How can a nanobody grip a surface that mixes acidic side chains, aromatic rings and a stretch of strand? Charges need partners, rings need cover, and backbone hydrogen bonds need precise alignment. The target is ParB, a chromosome partitioning protein from Chloroflexota, possibly just one domain of it.

Target sequence: MSTEYHIRLIGSQRRSWRVDRLRSLSADFEPKLVQIAEIRELDTVYWFDSEFLPTCRAVIEHAERIRTADVSDPILLSPDGCVVDGMHRVARAFLDGLTSINAVQLLDYPEPDRIS

Starting nanobody: EVQLQASGGGLVQAGGSLRLSCAASGSSVSNKIMAWYRQSPGKERELVAKSSLTSTYYADSVKGRFTISNDAAKNTVDLQMNSLKPEDTAVYYCNAVTRYRSVPGINIREVWGQGTQVTVSS

Here is the predicted structure of the unmutated complex.
């Protein structure tokens, strides 16, 4: 079974939230339109790092996730406006020529699922 | 959706060998952190070995006896276990982690396989 976590360092603590829980807590929030040109994560190193290299196979796997992404499902933003969930949907919307995408934004971080 | 299936467990005499295999479907093992964990009765699950494109790690208790290896063609991650001891008796689980940045943090996706029992008799 697959579980997705969003993780932040806050003070000296590593705090983790299940992404499905964050989506559930924001399910009743009113979606808003966000301009795709203003999503900074399009221009950052996002899916890859020194341990997860952009091999041709890795790029192909991300391209498939982009191709199958459901752009009607709102993306999830952190309280400070960063993409917590839905970057493949943003990429799909970009490739489809859309100028905006629906988002729901967390107002604050809830109690974490794990602290370490 | 990634799914993992562990196999290869069994009963073996001390000093013997076993090879565990973790078959992945839905995504390639080659761009993930792949790991083997084990859990003995009454103890917490512990990391045994892990492998990425750039690094390999072994717990001190198994170093020199166990070898983790990836086979991209078969899409498997294997654990060769040599010189087995009764204290290696446990349920062994394979695990896959994908990580990506989500400024100001990171996101991970973690997948566990079902366990396979290894029993080492004295």
């Amino acid at each position: 079974m697959s579980t997705e976590y969003h993780i932040r360092l806050i003070g000296s603590q590593r705090r983790s939230w299940r992404v499905d829980r964050l989506r559930s807590l924001s399910a009743d929030f009113e979606p808003k339109l966000v301009q795709i040109a203003e999503i900074r994560e399009l221009d950052t190193v996002y899916w890859f790092d020194s341990e997860f290299l952009p091999t041709c196979r890795a790029v192909i796997e991300h391209a498939e996730r982009i191709r199958t992404a459901d752009v009607s499902d709102p993306i999830l933003l952190s309280p400070d406006g960063c993409v917590v969930d839905g970057m493949h949907r943003v990429a799909r919307a970009f490739l489809d020529g859309l100028t905006s995408i629906n988002a729901v934004q967390l107002l604050d971080y809830p109690e974490p699922d794990r602290i370490s | 959706e990634v799914q993992l299936q562990a196999s290869g467990g069994g009963l073996v005499q001390a000093g013997g060998s076993l090879r565990l295999s973790c078959a992945a479907s839905g995504s390639s093992v080659s761009n993930k952190i792949m790991a083997w964990y084990r859990q003995s009765p009454g103890k917490e699950r512990e990391l045994v070995a892990k492998s990425s494109l750039t690094s390999t790690y072994y717990a001190d208790s198994v170093k020199g006896r166990f070898t983790i290896s990836n086979d991209a063609a078969k899409n498997t991650v294997d654990l060769q276990m040599n010189s087995l001891k009764p204290e290696d008796t446990a349920v062994y689980y394979c695990n896959a982690v994908t990580r990506y940045r989500s400024v100001p943090g990171i996101n991970i996706r973690e997948v566990w396989g079902q366990g396979t029992q290894v029993t080492v008799s004295s």

Numbering runs sequentially along each chain, without an antibody scheme. Every structure and every gain, loss or tie here is computed, not measured. Each step makes replacements in the nanobody and is compared with the current lead, the best design so far.

## Step 1: position 99

In CDR3, R99 forms salt bridges with target D49 and E51 and rests against target F52. What does R99T do?

Prediction: Binding is greatly reduced. Threonine keeps the F52 contact but loses both salt bridges, suggesting that this acidic patch favors a long, positive side chain.

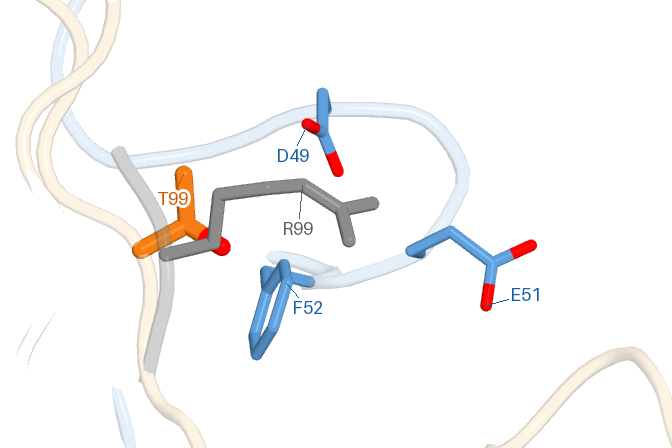
R99T beside target D49, E51 and F52, with the old side chain gray, the new one orange and target residues blue. The close-ups each come from a single predicted structure, whose polar contacts are dashed; a bond that most other predictions lack is treated as absent in the text.

## Step 2: position 101

R101 lies against target Y46, and their backbones share a hydrogen bond. How does R101I fare?

Prediction: It underperforms in silico. The backbone bond survives, but the side chain moves from Y46 to target D49, perhaps a poor partner for a hydrocarbon.

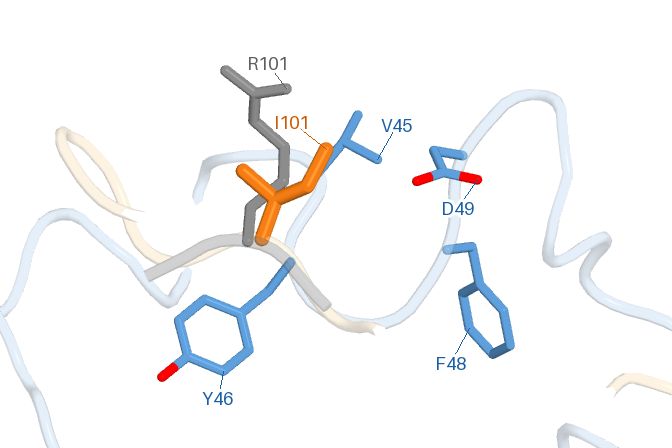
R101I with target V45, Y46 and D49.

## Step 3: position 53

The nanobody's L53, in CDR2, touches the target's own L53. What comes of L53W?

Prediction: The effect is negative. Tryptophan keeps that contact and adds target E51, so the contacts alone do not explain the decline.

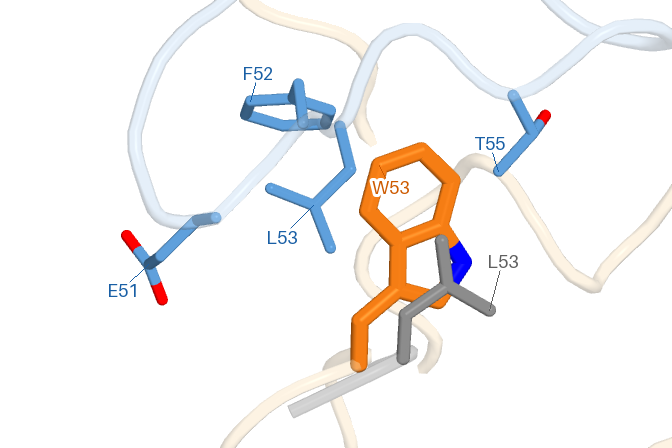
L53W with target E51, F52 and L53.

## Step 4: positions 107 and 108

N107 hydrogen-bonds to target H6 and the V84 backbone, while I108 pairs with the target's Y5 backbone and touches Y5 and I7. What follows from N107T with I108T?

Prediction: The pair is severely damaging, and no reliable pose emerges. Shorter side chains may undermine the strand pairing, though neither replacement is tested alone.

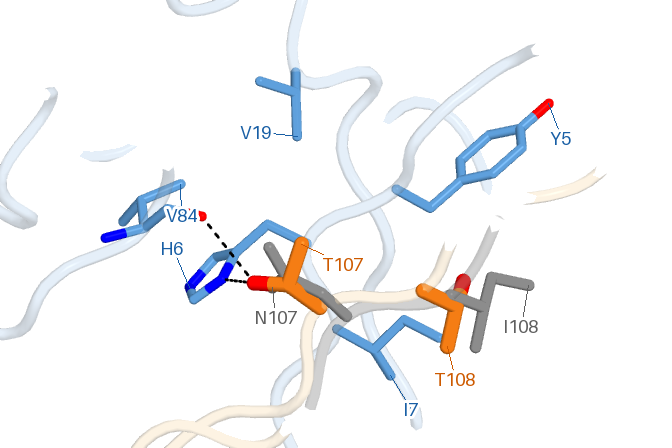
N107T and I108T with target Y5, H6, I7 and V84.

## Step 5: positions 27 and 102

S27 in CDR1 hydrogen-bonds to target E61, and S102 to the target's V83 backbone. How do S27A and S102Y rank together?

Prediction: Far lower, with the binding pose uncertain. Alanine lacks the hydroxyl and tyrosine adds considerable bulk; either could be responsible.

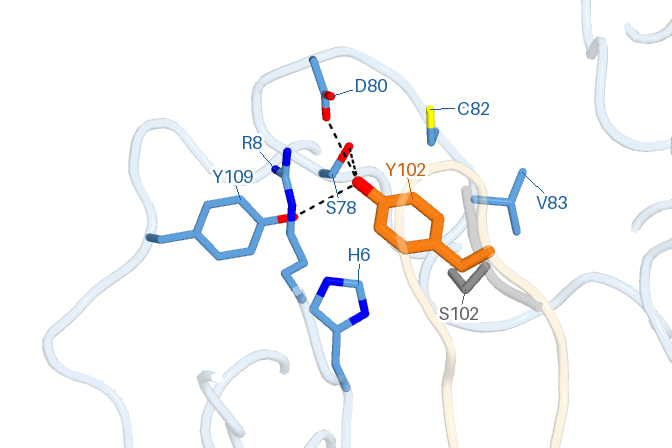
S102Y near target H6, R8, C82 and V83.

## Step 6: position 31

N31 in CDR1 hydrogen-bonds to the backbone of target L53. What is the effect of N31T?

Prediction: Binding is improved, and this becomes the current lead. T31 nestles against target R57, A58 and E61 and hydrogen-bonds to E61. Its methyl and hydroxyl probably suit a helix face offering both nonpolar surface and a carboxylate.

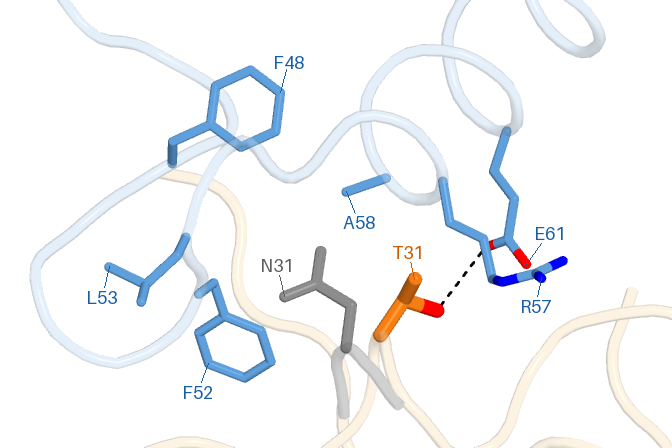
N31T with target L53, R57, A58 and E61.

## Step 7: positions 31, 104 and 108

T31 holds that helix, P104 touches target R8 and C82, and I108 contacts target Y5 and I7. What happens with T31I, P104L and I108L?

Prediction: The variant ranks much lower. L104 adds contacts and L108 keeps its backbone bond, but I31 finds no stable partner, and nanobody S28 and K32 release target E61. A loosened CDR1 may be the cause, although the three effects cannot be separated.

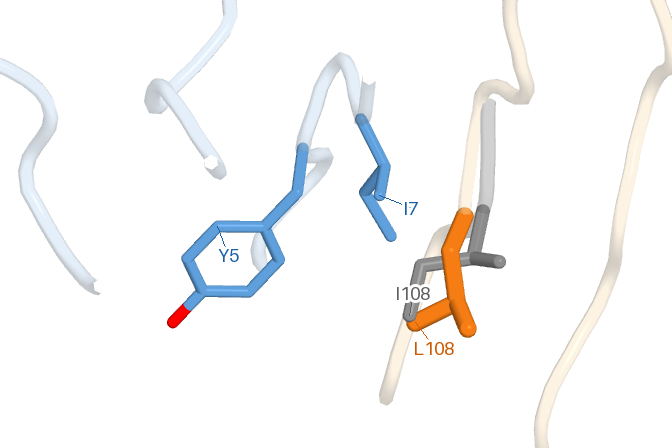
I108L beside target Y5 and I7.

## Step 8: positions 28, 98 and 107

S28 contacts target R57 and E61, T98 grazes target F52, and N107 bonds to target E4, H6 and V84. How does the combination S28N, T98V and N107R perform?

Prediction: It underperforms badly in silico and cannot be placed with confidence. Arginine might disrupt the compact network at 107, but the other replacements could contribute.

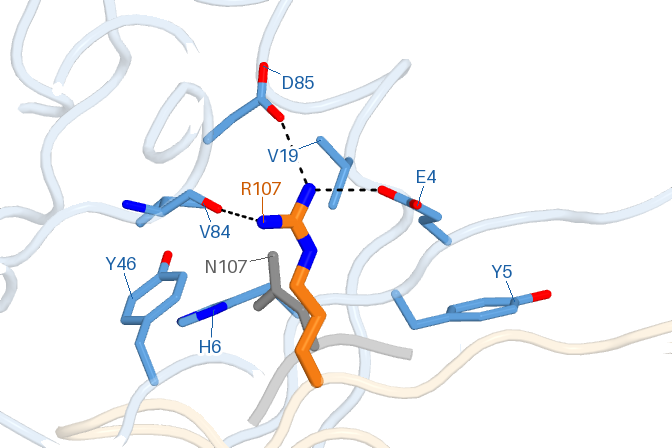
N107R near target E4, H6 and V84.

## Step 9: positions 100 and 103

Y100 lies against target W47 and H62 and hydrogen-bonds to R65, while V103 skims target E41 and C82. What do Y100S and V103P bring?

Prediction: The pair is advantageous and enters the current lead. S100 touches target Y46 and W47, while P103 remains in light contact. Serine may fit more easily, or proline may stiffen the loop.

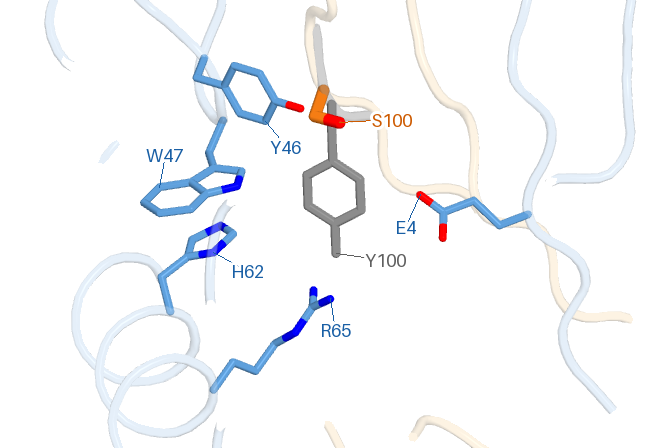
Y100S with target Y46, W47, H62 and R65.

## Step 10: positions 54, 104 and 105

T54 bonds to the target's S50 backbone and touches its L53; P104 meets target R8, and G105 brushes I7 and R8. Where do T54V, P104G and G105A rank?

Prediction: Higher, so all three are carried forward. V54 rests on target E51 and L53, and nanobody S52 and S100 gain hydrogen bonds to target E51 and Y46, though R99 loses its E51 salt bridge. G104 and A105 make little contact, so any contribution from them may come through loop shape.

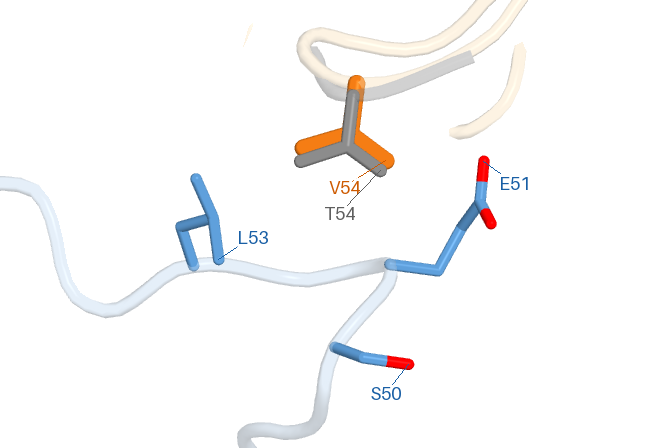
T54V with target S50, E51 and L53.

## Step 11: position 101

R101 now forms a salt bridge with target D49 alongside its backbone bond to Y46. What does R101I do in this setting?

Prediction: Binding is essentially unchanged, and the current lead stands. Isoleucine again keeps the backbone bond and touches D49. The contacts do not explain the difference from step 2, but the cost evidently depends on the surrounding design.

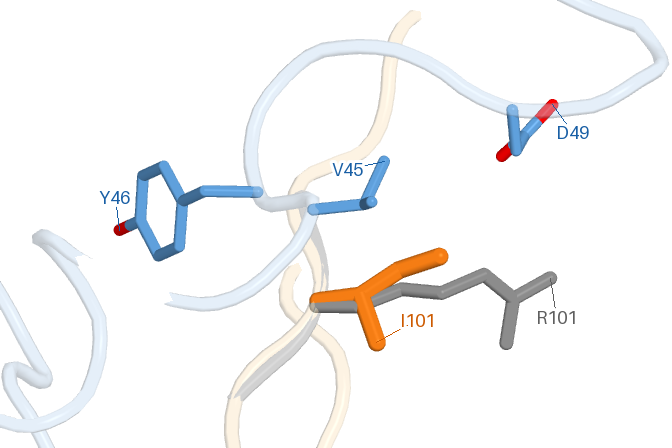
R101I beside target V45, Y46 and D49.

## Step 12: positions 27 and 55

S27 hydrogen-bonds to target E61, and S55 to target E51. What results from S27T with S55N?

Prediction: The pair is tolerated but not adopted. Threonine's hydroxyl preserves the E61 bond, while N55 only grazes E51, suggesting that the bond from 55 is dispensable.

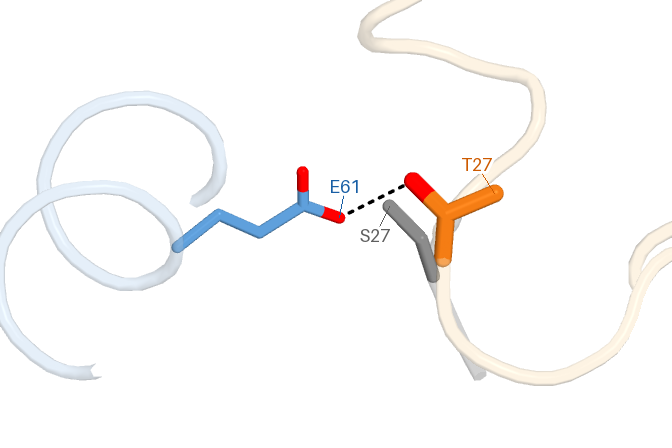
S27T beside target E61.

## Step 13: positions 33, 99 and 104

I33 covers target E51 and F52, R99 engages target D49 and F52, and G104 lies lightly by target I7 and R8. How do I33D, R99N and G104P fare?

Prediction: The effect is strongly negative, with no dependable pose. Adding an acid and removing a base beside an acidic patch is a plausible cause, though no single replacement can be blamed.

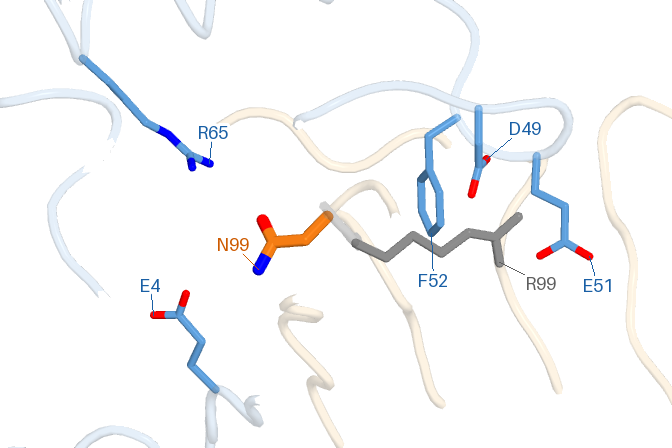
R99N near target D49, E51 and F52.

## Step 14: positions 98, 101 and 110

T98 touches target F52, R101 engages target Y46 and D49, and E110 pairs with the target's T3 backbone. What follows from T98F, R101T and E110Q?

Prediction: Binding is sharply reduced. Both backbone bonds persist, but T101 loses D49, F98 scarcely reaches F52, and nanobody S27 and S28 let go of the helix. The combination may shift how the nanobody sits.

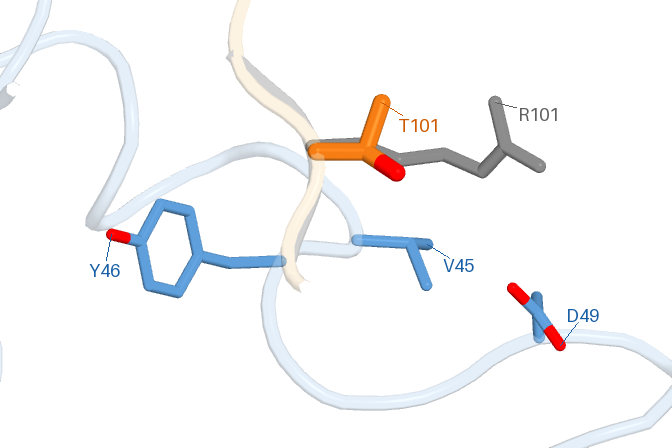
R101T with target V45, Y46 and D49.

## Step 15: positions 28, 102 and 105

S28 meets target R57 and E61, S102 bonds to target E41 and touches C82, and A105 skims the target strand. What is the outcome of S28D, S102A and A105F?

Prediction: The trio is heavily damaging. D28 bridges to target R65, A102 touches target Y46, and F105 reaches target H6 and C82. These gains apparently cannot offset the lost hydrogen bonds to target E41 and E61.

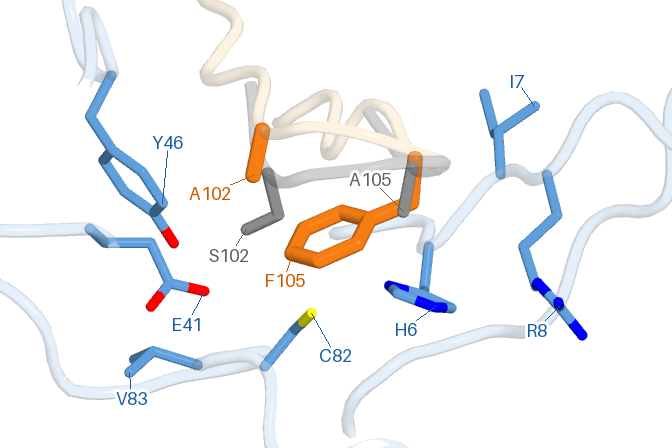
A105F and S102A with target H6, E41, Y46 and C82.

## Step 16: positions 30 and 55

S30 is on the fringe of target R57, and S55 bonds to target E51. How do S30Y and S55W compare?

Prediction: They rank about level, leaving the current lead in place. Y30 stays peripheral. W55 bonds to and covers E51 while nanobody S52 and V54 withdraw from it, probably an even trade.

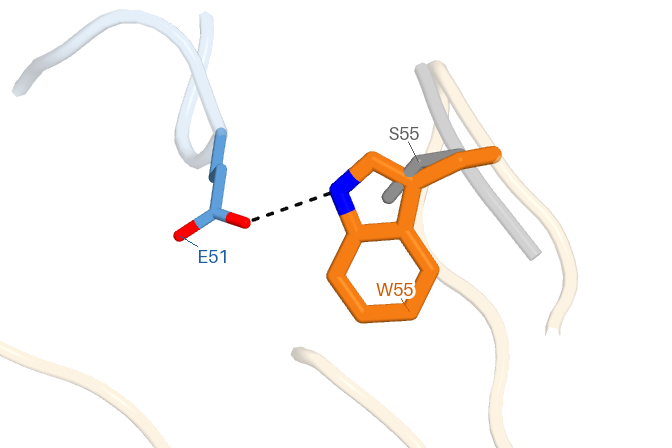
S55W beside target E51.

## Step 17: positions 97 and 103

V97 brushes target F52, and P103 sits against target R40, E41 and C82. What do V97A and P103R do?

Prediction: The effect is neutral, and neither is kept. A97 still brushes F52, and R103 makes only faint contact with R40 and C82, suggesting that proline's packing is not essential.

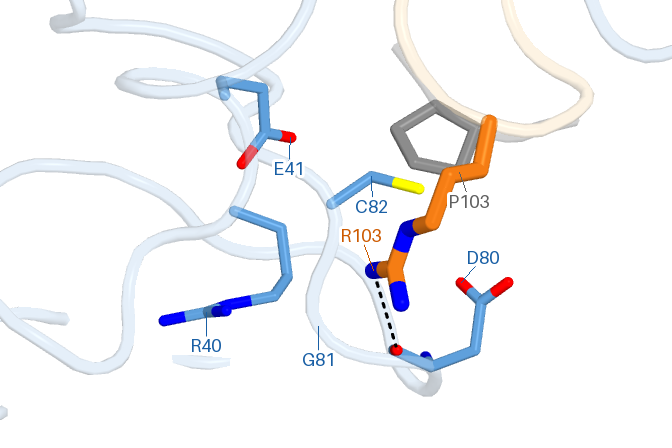
P103R with target R40, E41 and C82.

## Step 18: positions 97 and 101

V97 lightly contacts target F52, while R101 holds target Y46 and D49. What happens with V97G and R101D?

Prediction: The variant ranks far lower and lacks a trustworthy pose. Aspartate could repel D49, and glycine could destabilize the base of CDR3.

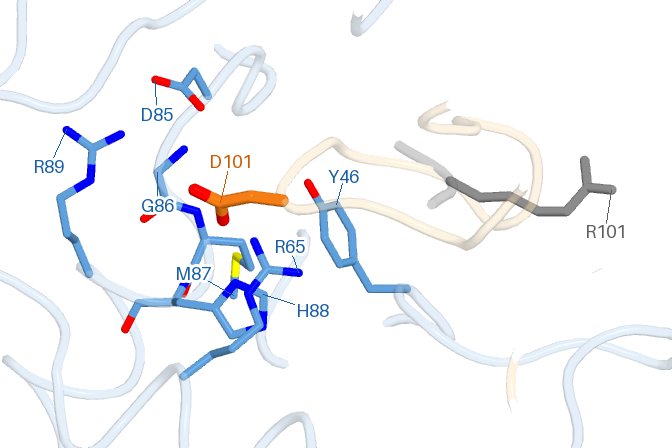
R101D, overlaid on the earlier design's pose, near target Y46, R65 and D85.

## What the target wants

The best design is the lead from step 10, carrying N31T, T54V, Y100S, V103P, P104G and G105A. It far outperforms the start in silico, with a confidently modelled interface.

Final nanobody: EVQLQASGGGLVQAGGSLRLSCAASGSSVSTKIMAWYRQSPGKERELVAKSSLVSTYYADSVKGRFTISNDAAKNTVDLQMNSLKPEDTAVYYCNAVTRSRSPGAINIREVWGQGTQVTVSS

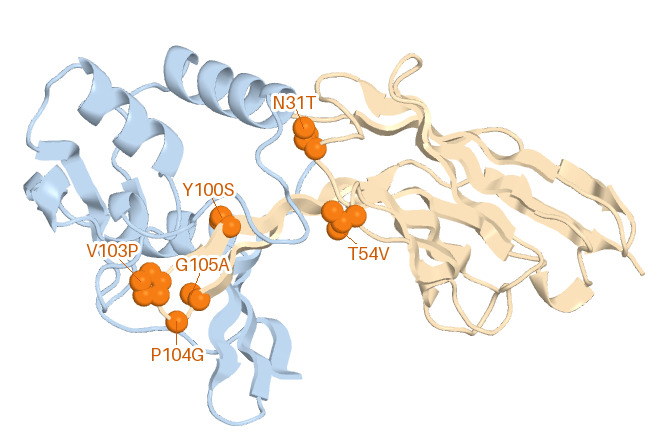
The final complex, with the target pale blue, the nanobody pale orange and side chains that differ from the start as orange spheres.

The predictions favor three anchors. In CDR1, hydroxyls at 27 and 31, the S28 backbone and positively charged K32 surround target E61, with threonine preferred to asparagine at 31. At the target's D49, E51 and F52 patch, they favor arginine at 99, supported by nonpolar I33 and V54. Along CDR3, the backbones of 106, 108 and 110 pair with target I7, Y5 and T3, aided by polar N107 and nonpolar I108, while the backbone of 101 holds target Y46.

Positions 30, 55 and 103 appear permissive, and the best design has small residues at 100, 102, 104 and 105. The predictions argue against threonine at 99 and tryptophan at 53. More tentatively, since these came in combinations, they disfavor acids near the acidic patch, replacing N107, and trading the bonds to target E61 for new contacts elsewhere.